Substitution notes: a minibinder for a nucleotidyltransferase domain-containing protein

The target is a nucleotidyltransferase domain-containing protein, and the sequence used here may be only one domain of it. The starting design is a helical minibinder of 91 residues. Nothing described on this page has been made or tested in a laboratory: the structures are computed, and every effect on binding is a prediction.

Target sequence: MVPSEDRYHRLWRSIYNVLTHQGLKISRVAKAGSRAKQQYRPDSDMDIIFAVVGDPSKREFYPKLIKVMNDNFRTEHVYPGDSYNVVHIDFIRGGKFVLVLLTEKEFDNQHGQNIEYRRDNL

Starting design: MKELKKLFKGKPSKEDLEDLDILIANFEKNVKTFDKGYSDKQIEKILRSTVKFMKHMNVNLEELFEYLFEQAKNSKKALKALEKIKKEIMQ

Co-folded model of the target and the binder:
């Protein structure tokens, strides 16, 4: 078991569970970034895409997402990406996570080498 | 939270105040760790994205930056980054 890949899976599942507990309905999950391209290193960002039921585009998710991440994880920094549906999470124990929230329509319109998880073990 | 009302251009909703309070608290947390090996570019990235988000909340930018400089006064690296970001945003 490769430690960095196992950690990636545990982290995104933990984030999924926390967000679902807060009432966010996540219908689809995709591996993204360097991990989807099989080009990652131990210090690479851990990128994940969640398809959210409803409309996360109204910015009401972003400040609350920051609080939820800081409250439920041992974070060093939590900050937005270039758009309000992206949040960066630097963990105290190391590792950088990039969380992207898309509508289901946006998720269907994705390009590139993202890898959707077929089995919903959620 | 009531002291943050004066940062808004108009009368903020309860949700606006709560959102800004979260962003400010997060800014204060982020500033506390920058002297622990973060580069100037990393600090600029973190702070720029956060400040740009606050900008979209219908705040008075001069009041916002005065507030942020006071909150960051004990971090030379954060102050340096804020000066650069202020110039970029306020042109």
């Amino acid at each position: 078991m490769v430690p960095s890949e196992d950690r990636y899976h545990r982290l995104w599942r933990s984030i999924y569970n926390v967000l679902t507990h807060q009432g966010l309905k996540i219908s689809r999950v995709a591996k993204a970034g360097s991990r989807a391209k099989q080009q990652y290193r131990p210090d690479s960002d851990m990128d994940i895409i969640f398809a959210v039921v409803g409309d996360p585009s109204k910015r009401e998710f972003y400040p609350k997402l920051i609080k939820v991440m800081n409250d439920n994880f041992r974070t060093e920094h939590v900050y937005p990406g270039d758009s309000y549906n992206v949040v960066h999470i630097d963990f105290i124990r190391g590792g950088k996570f990039v969380l992207v929230l898309l509508t289901e329509k946006e998720f269907d319109n994705q390009h590139g080498q993202n890898i959707e998880y077929r089995r919903d073990n959620l | 939270m009531k002291e943050l009302k004066k940062l808004f251009k108009g009368k903020p909703s309860k949700e606006d105040l709560e959102d800004l309070d979260i962003l400010i608290a997060n800014f204060e947390k982020n500033v506390k760790t920058f002297d622990k090996g973060y580069s100037d570019k990393q600090i600029e990235k973190i702070l720029r994205s956060t400040v740009k988000f606050m900008k979209h909340m219908n705040v008075n930018l001069e009041e916002l930056f005065e507030y942020l400089f006071e909150q960051a006064k004990n971090s030379k690296k954060a102050l340096k980054a804020l000066e650069k970001i202020k110039k970029e945003i306020m042109q």

The starting design sits on the target mainly through its second and third helices and the loop between them. In helix 2, Asp19 rests against the target's Pro63 and forms a salt bridge with its Lys64. Ile22 and Leu23 add greasy contacts, Ile22 with Pro63, Ile66 and Lys67, and Leu23 with Tyr62. Further along, Asn26 and Lys29 hydrogen-bond to the target's Asn70, and Asn30 and Thr33 reach its His77. In the loop, Phe34 lies against His77, and Tyr38 contacts both Glu76 and His77. Helix 3 covers the target's Tyr79 and Pro80 with Lys45, Ile46, Ser49 and Phe53, while His56 touches Arg59.

The first candidate carries two substitutions, L23P in helix 2 and T50N in helix 3. Leu23 lies against the target's Tyr62, while Thr50 only grazes Tyr79 and Pro80. Together the changes are predicted to be severely damaging, and the working design stays as it is. The model offers no placement of this candidate on the target that can be trusted, so there are no new contacts to read. Proline tends to disrupt a helix when placed within it, which is a likely reason, though T50N is not tested separately.

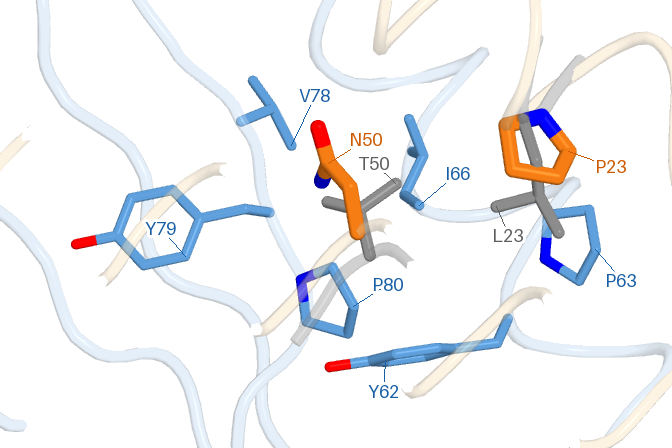
Close-up of L23P and T50N, old side chains gray and new ones orange, with the target's Tyr62, Pro63, Ile66, Val78, Tyr79 and Pro80 in blue. In every panel, a dashed line is a polar contact in that particular model; the description keeps to bonds found in a majority of the models.

The next candidate pairs K29L in helix 2 with S49I in helix 3. Lys29 hydrogen-bonds to the target's Asn70 and Thr75, including the backbone of Thr75. Ser49 rests against Pro80 and hydrogen-bonds to its backbone. Binding is predicted to diminish sharply, so neither substitution is kept. Again the computed complex is too uncertain to show where the new side chains go. Both replacements are purely hydrophobic and cannot make the hydrogen bonds they displace, which may be part of the problem.

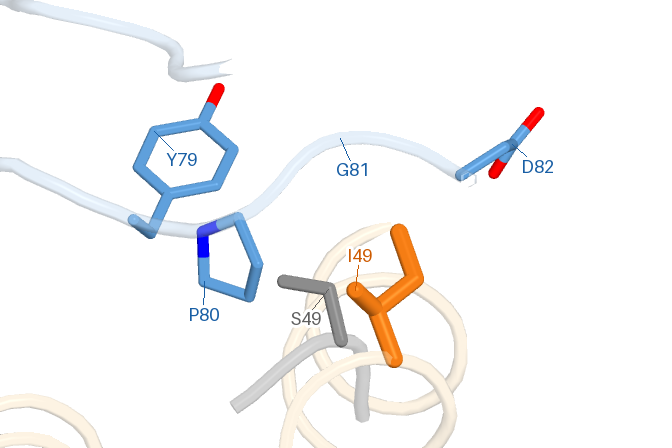
Close-up of S49I, with the target's Tyr79, Pro80, Gly81 and Asp82.

D19N and Q42R come together in the following candidate. Asp19, in helix 2, touches the target's Pro63 and pairs with Lys64; Gln42, near the start of helix 3, only brushes Lys96. The pair is predicted to boost binding, and both substitutions enter the working design. Asn19 keeps Pro63 but gives up the salt bridge. Arg42 gains one with the target's Asp90, plus a hydrogen bond to Tyr79. The new charge pair at Asp90 plausibly outweighs the lost one, but the two changes are never separated.

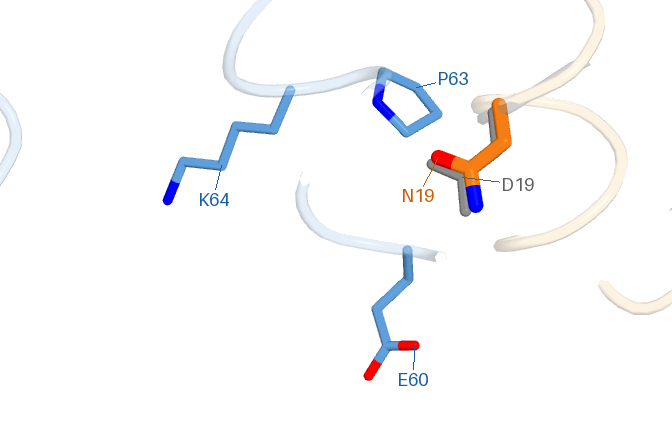
Close-up of D19N, with the target's Glu60, Pro63 and Lys64.

Another candidate trims one side chain and extends another: L23V in helix 2 and F34Y in the loop. In the working design Leu23 now rests against the target's Pro63, and Phe34 against His77. This combination is predicted to be tolerated, with binding about unchanged, and the working design is not altered. Val23 touches Tyr62 instead, and Tyr34 stays against His77. Both substitutions preserve the general character of the side chain, hydrophobic at 23 and aromatic at 34, which probably explains the small effect.

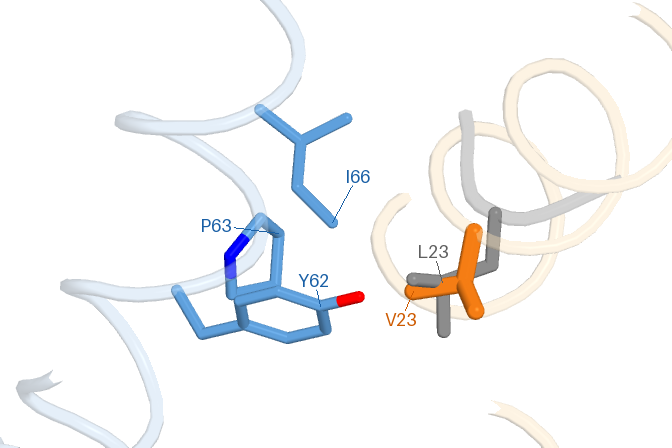
Close-up of L23V, with the target's Tyr62, Pro63 and Ile66.

F53M is a single substitution in helix 3. Phe53 spreads over the target's Arg59, Tyr62, Pro63 and Pro80. The model predicts essentially no change in binding, so Phe53 remains for now. Met53 holds on to Tyr62 and Pro63 and reaches Tyr84, but no longer touches Arg59 or Pro80; nearby, the binder's His56 gains a hydrogen bond to Tyr84. One hydrophobic side chain replaces another here, and the gains and losses seem to balance.

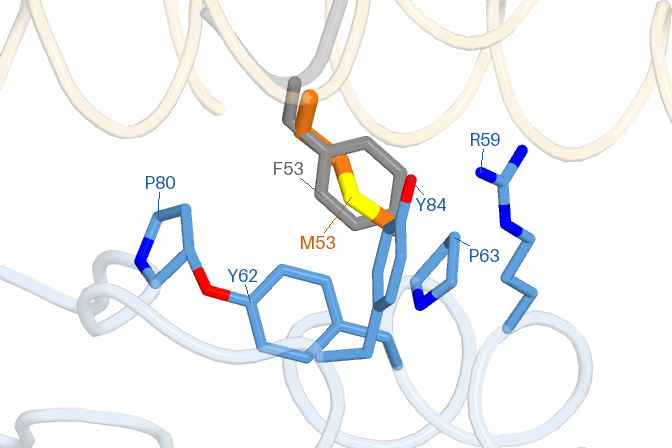
Close-up of F53M, with the target's Arg59, Tyr62, Pro63, Pro80 and Tyr84.

Two helix 2 positions change in the next candidate, I22R and K29Y. Ile22 lies against the target's Pro63 and Lys67, and Lys29 contacts Asn70 and hydrogen-bonds to Thr75 and its backbone. The result is predicted to be strongly damaging, and both substitutions are dropped. Arg22 still touches Pro63 and Lys67 and adds Lys64, while Tyr29 keeps only the bond to the backbone of Thr75. Putting a positive arginine beside two positive lysines is probably unfavorable, although the loss of Lys29 may matter as well.

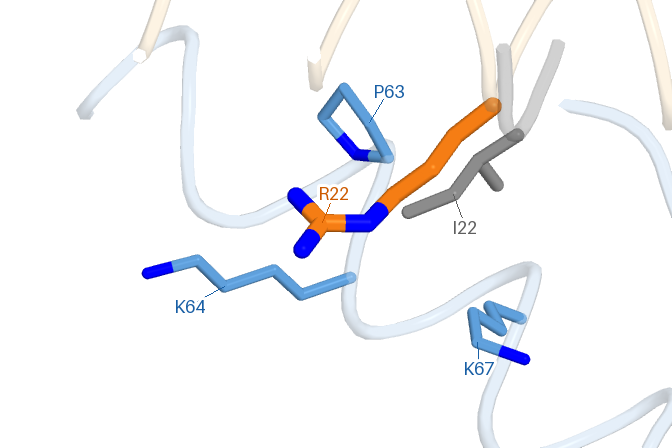
Close-up of I22R, with the target's Pro63, Lys64 and Lys67.

S49G and Y67K form another pair. Ser49, in helix 3, rests against the target's Pro80 and hydrogen-bonds to its backbone; Tyr67, in helix 4, has no lasting contact with the target. This candidate is predicted to be advantageous, and both changes join the working design. Gly49 merely skims Pro80 and Gly81, and Lys67 of the binder remains clear of the target. The contacts do not account for the gain, since a hydrogen bond is lost, and the two substitutions cannot be credited separately.

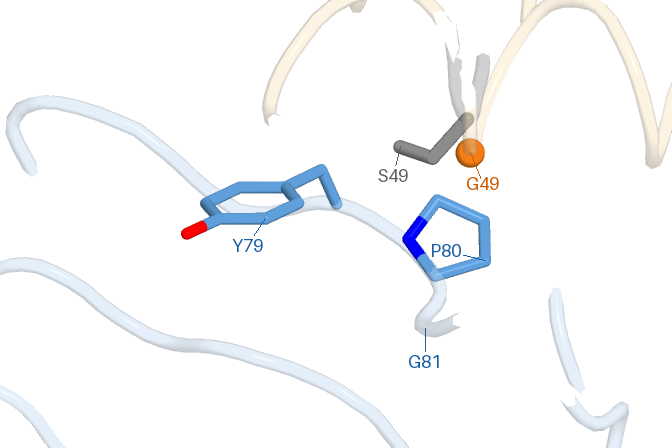
Close-up of S49G, with the target's Tyr79, Pro80 and Gly81.

In helix 2, E15V and N30E are introduced together. Glu15 sits against the target's Glu60, a pairing of like charges. Asn30 touches His77, with its backbone hydrogen-bonded there and its side chain bonded to the backbone of Val78. Binding is predicted to diminish, and the working design keeps Glu15 and Asn30. Val15 scarcely meets Glu60, while Glu30 still contacts His77 and the backbone of Val78. Relieving the like charges at Glu60 evidently does not rescue the pair; the fading of contacts from Lys29 to Asn70 and from Thr33 to Glu76 may contribute.

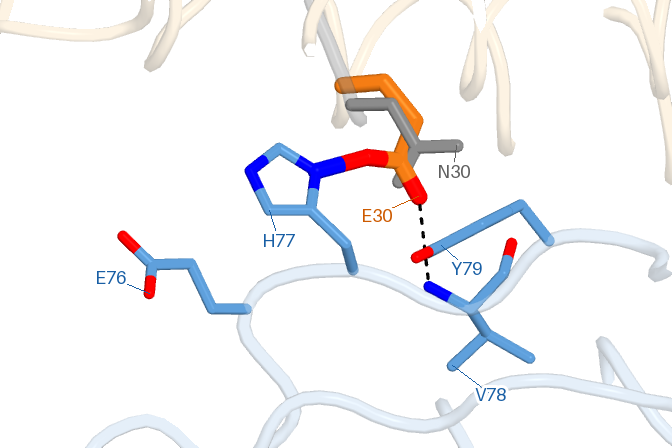
Close-up of N30E, with the target's Glu76, His77, Val78 and Tyr79.

F53M returns, now in a working design that also carries S49G and Y67K. Phe53 here touches the target's Arg59, Tyr62, Pro63, Pro80 and Tyr84. This time the substitution is predicted to boost binding, and Met53 is carried forward. It rests against Tyr62, Pro63 and Pro80, a smaller set than before. Elsewhere, Asn30 and Tyr38 gain hydrogen bonds to His77, and Thr33 gains one to the backbone of Glu76. The different result from the same change suggests that its value depends on the surrounding binder residues.

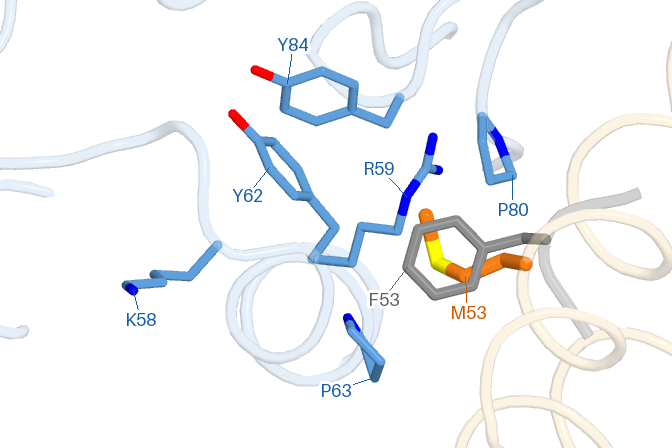
Close-up of F53M in the later working design, with the target's Lys58, Arg59, Tyr62, Pro63, Pro80 and Tyr84.

N19F and R42I both replace polar residues with hydrophobic ones. Asn19 touches the target's Pro63 and hydrogen-bonds to Lys64 and to the backbone of Glu60. Arg42 forms a salt bridge with Asp90, though it also lies near the like-charged Lys96. The pair is predicted to be severely damaging and is not retained. Phe19 lies against Glu60, Pro63 and Lys64, but Ile42 has no steady contact, and Glu15 loses a salt bridge with Lys64. Hydrophobic side chains cannot replace these polar and charged links, the likely reason for the drop.

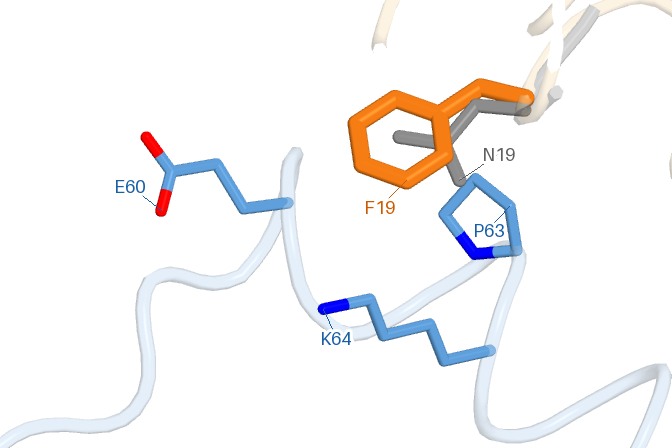
Close-up of N19F, with the target's Glu60, Pro63 and Lys64.

Y38R tests the loop on its own. Tyr38 hydrogen-bonds to the target's Glu76 and His77 and lies against His77. The exchange is predicted to diminish binding, so Tyr38 stays. Arg38 forms a salt bridge with Glu76 and still covers His77, but the hydrogen bonds made by Tyr38 are gone. A charge pair apparently does not make up for the tyrosine, which offers both an aromatic ring and a hydroxyl group.

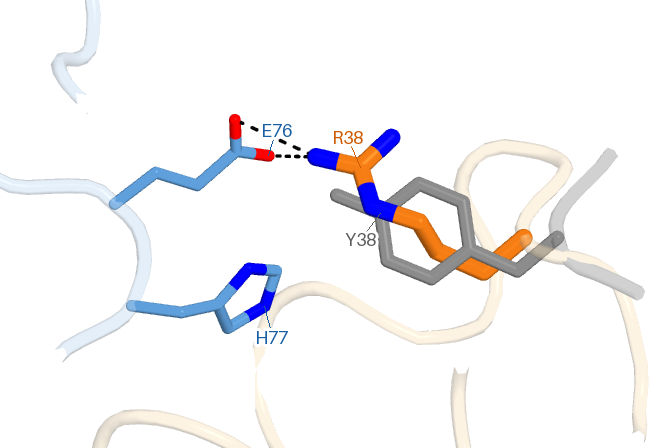
Close-up of Y38R, with the target's Glu76 and His77.

The next candidate joins N26H in helix 2 with K45N in helix 3. Asn26 rests against the target's Ile66 and hydrogen-bonds to Asn70 and the backbone of Val78; Lys45 lies along Tyr79. Together they are predicted to be damaging, and the working design is left alone. His26 retains all the contacts of Asn26 and adds Val78, whereas Asn45 hardly reaches Tyr79. The shorter side chain at 45 may be one cause, but Asn30 and Thr33 also lose hydrogen bonds, and the effects are not separated.

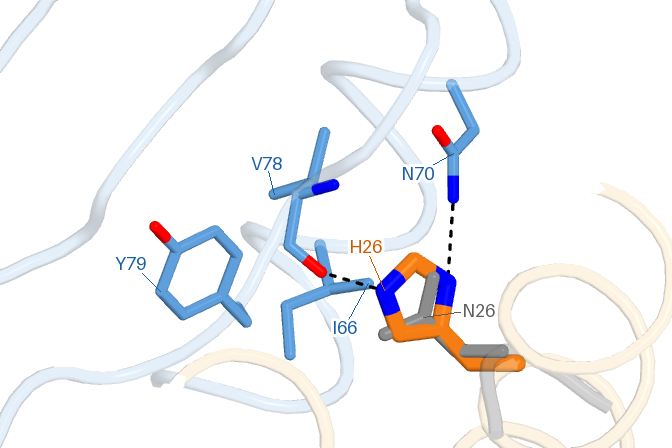
Close-up of N26H, with the target's Ile66, Asn70, Val78 and Tyr79.

H56Y lies toward the far end of the helix 3 contact surface, where His56 only grazes the target's Arg59. It is predicted to be tolerated, leaving binding about where it was, and His56 is kept. Tyr56 rests more fully against Arg59, but Asn30 and Thr33 lose hydrogen bonds around Glu76, His77 and Val78. The added contact from the larger side chain may simply be offset by those losses.

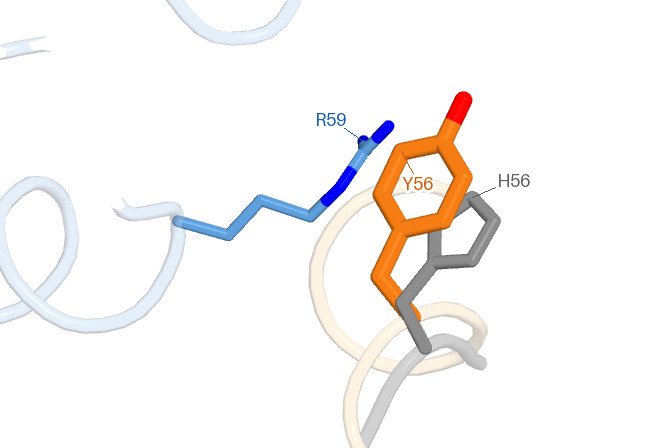
Close-up of H56Y, with the target's Arg59.

I46M is a lone hydrophobic exchange in the middle of the interface. Ile46, in helix 3, lies against the target's His77 and Tyr79. The prediction is weaker binding, and Ile46 remains in the working design. Met46 touches the same two residues, so its own contacts do not explain the decline. Around it, Lys45 moves off Tyr79 and Thr33 loses its hydrogen bond to the backbone of Glu76, which hints that the branched, more rigid isoleucine fits better here.

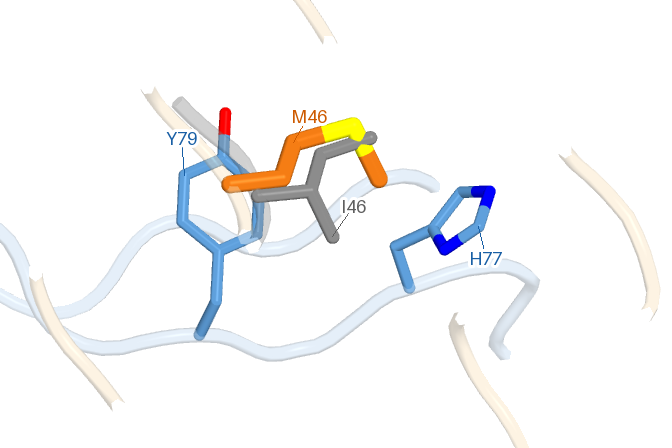
Close-up of I46M, with the target's His77 and Tyr79.

E15P and N26K alter helix 2 at two points. Glu15 forms a salt bridge with the target's Lys64, and Asn26 rests against Ile66 while hydrogen-bonding to Asn70 and the backbone of Val78. The combination is predicted to diminish binding severely, and neither change is adopted. No reliable arrangement of the complex emerges, so the new contacts are unknown. Proline carries no charge to pair with Lys64, a plausible part of the loss, but the share due to N26K is not known.

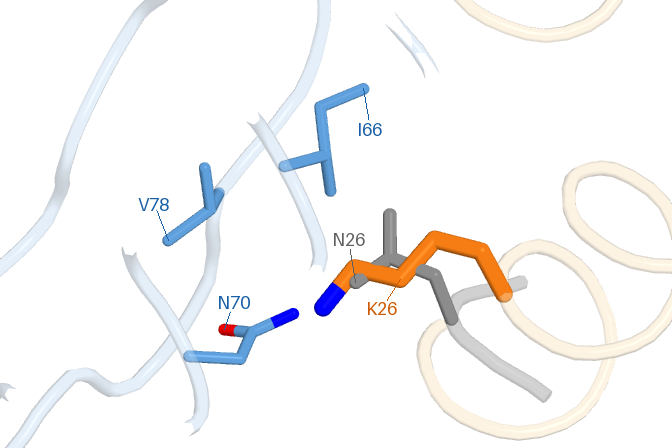
Close-up of N26K, with the target's Ile66, Asn70 and Val78.

K52Y changes a helix 3 residue at the margin, where Lys52 only just meets the target's Asp82. It is predicted to be tolerated, with no real change in binding, and Lys52 stays. Tyr52 makes no steady contact of its own. Thr33 exchanges its hydrogen bonds for looser contacts with Glu76 and His77, and Asn30 loses its bond to the backbone of Val78. Since Lys52 contributes little to begin with, a small effect is unsurprising.

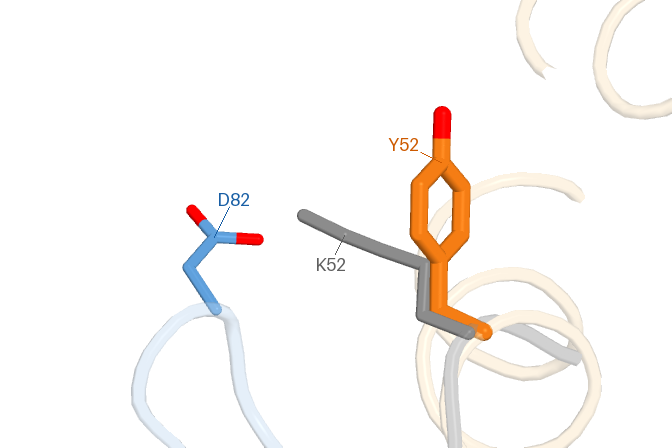
Close-up of K52Y, with the target's Asp82.

The best design overall is therefore the one carrying D19N, Q42R, S49G, F53M and Y67K, and its binding is predicted to be far stronger than that of the starting design.

Final design: MKELKKLFKGKPSKEDLENLDILIANFEKNVKTFDKGYSDKRIEKILRGTVKMMKHMNVNLEELFEKLFEQAKNSKKALKALEKIKKEIMQ

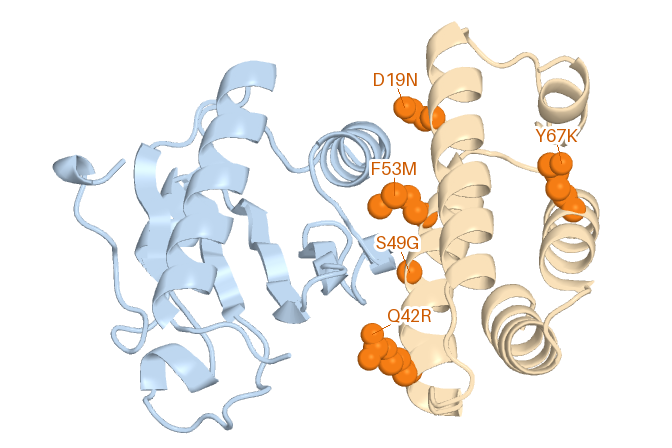
The whole final complex, with the target in pale blue, the binder in pale orange, and the side chains that differ from the start as orange spheres.

The predictions favor a binder that matches this target's mixed surface with both hydrophobic and polar side chains. Along helix 2, position 19 seems to want a small polar residue such as asparagine near Glu60, Pro63 and Lys64, and position 15 a glutamate that can pair with Lys64. Positions 22 and 23 suit aliphatic side chains against Pro63; an arginine at 22 sits poorly with Lys64 and Lys67 nearby. Asn26, Lys29 and Asn30 supply hydrogen bonds around Asn70, Thr75, His77 and Val78, and every candidate that replaces one of them is predicted to be worse, though always alongside a second change.

In the loop, an aromatic residue at 34 and a tyrosine at 38 suit His77, and the case for Tyr38 is clearer because it is tested alone. In helix 3, arginine at 42 offers a charge partner for Asp90, isoleucine at 46 fits His77 and Tyr79 better than methionine does, and lysine at 45 appears useful beside Tyr79. Position 49 accepts glycine, while methionine at 53 helps only in the later background. Positions 52 and 56 are forgiving. The main things to avoid are proline within helix 2, extra positive charge beside Lys64 and Lys67, and hydrophobic replacements for the polar residues that reach Lys64, Asn70, Thr75 and Asp90.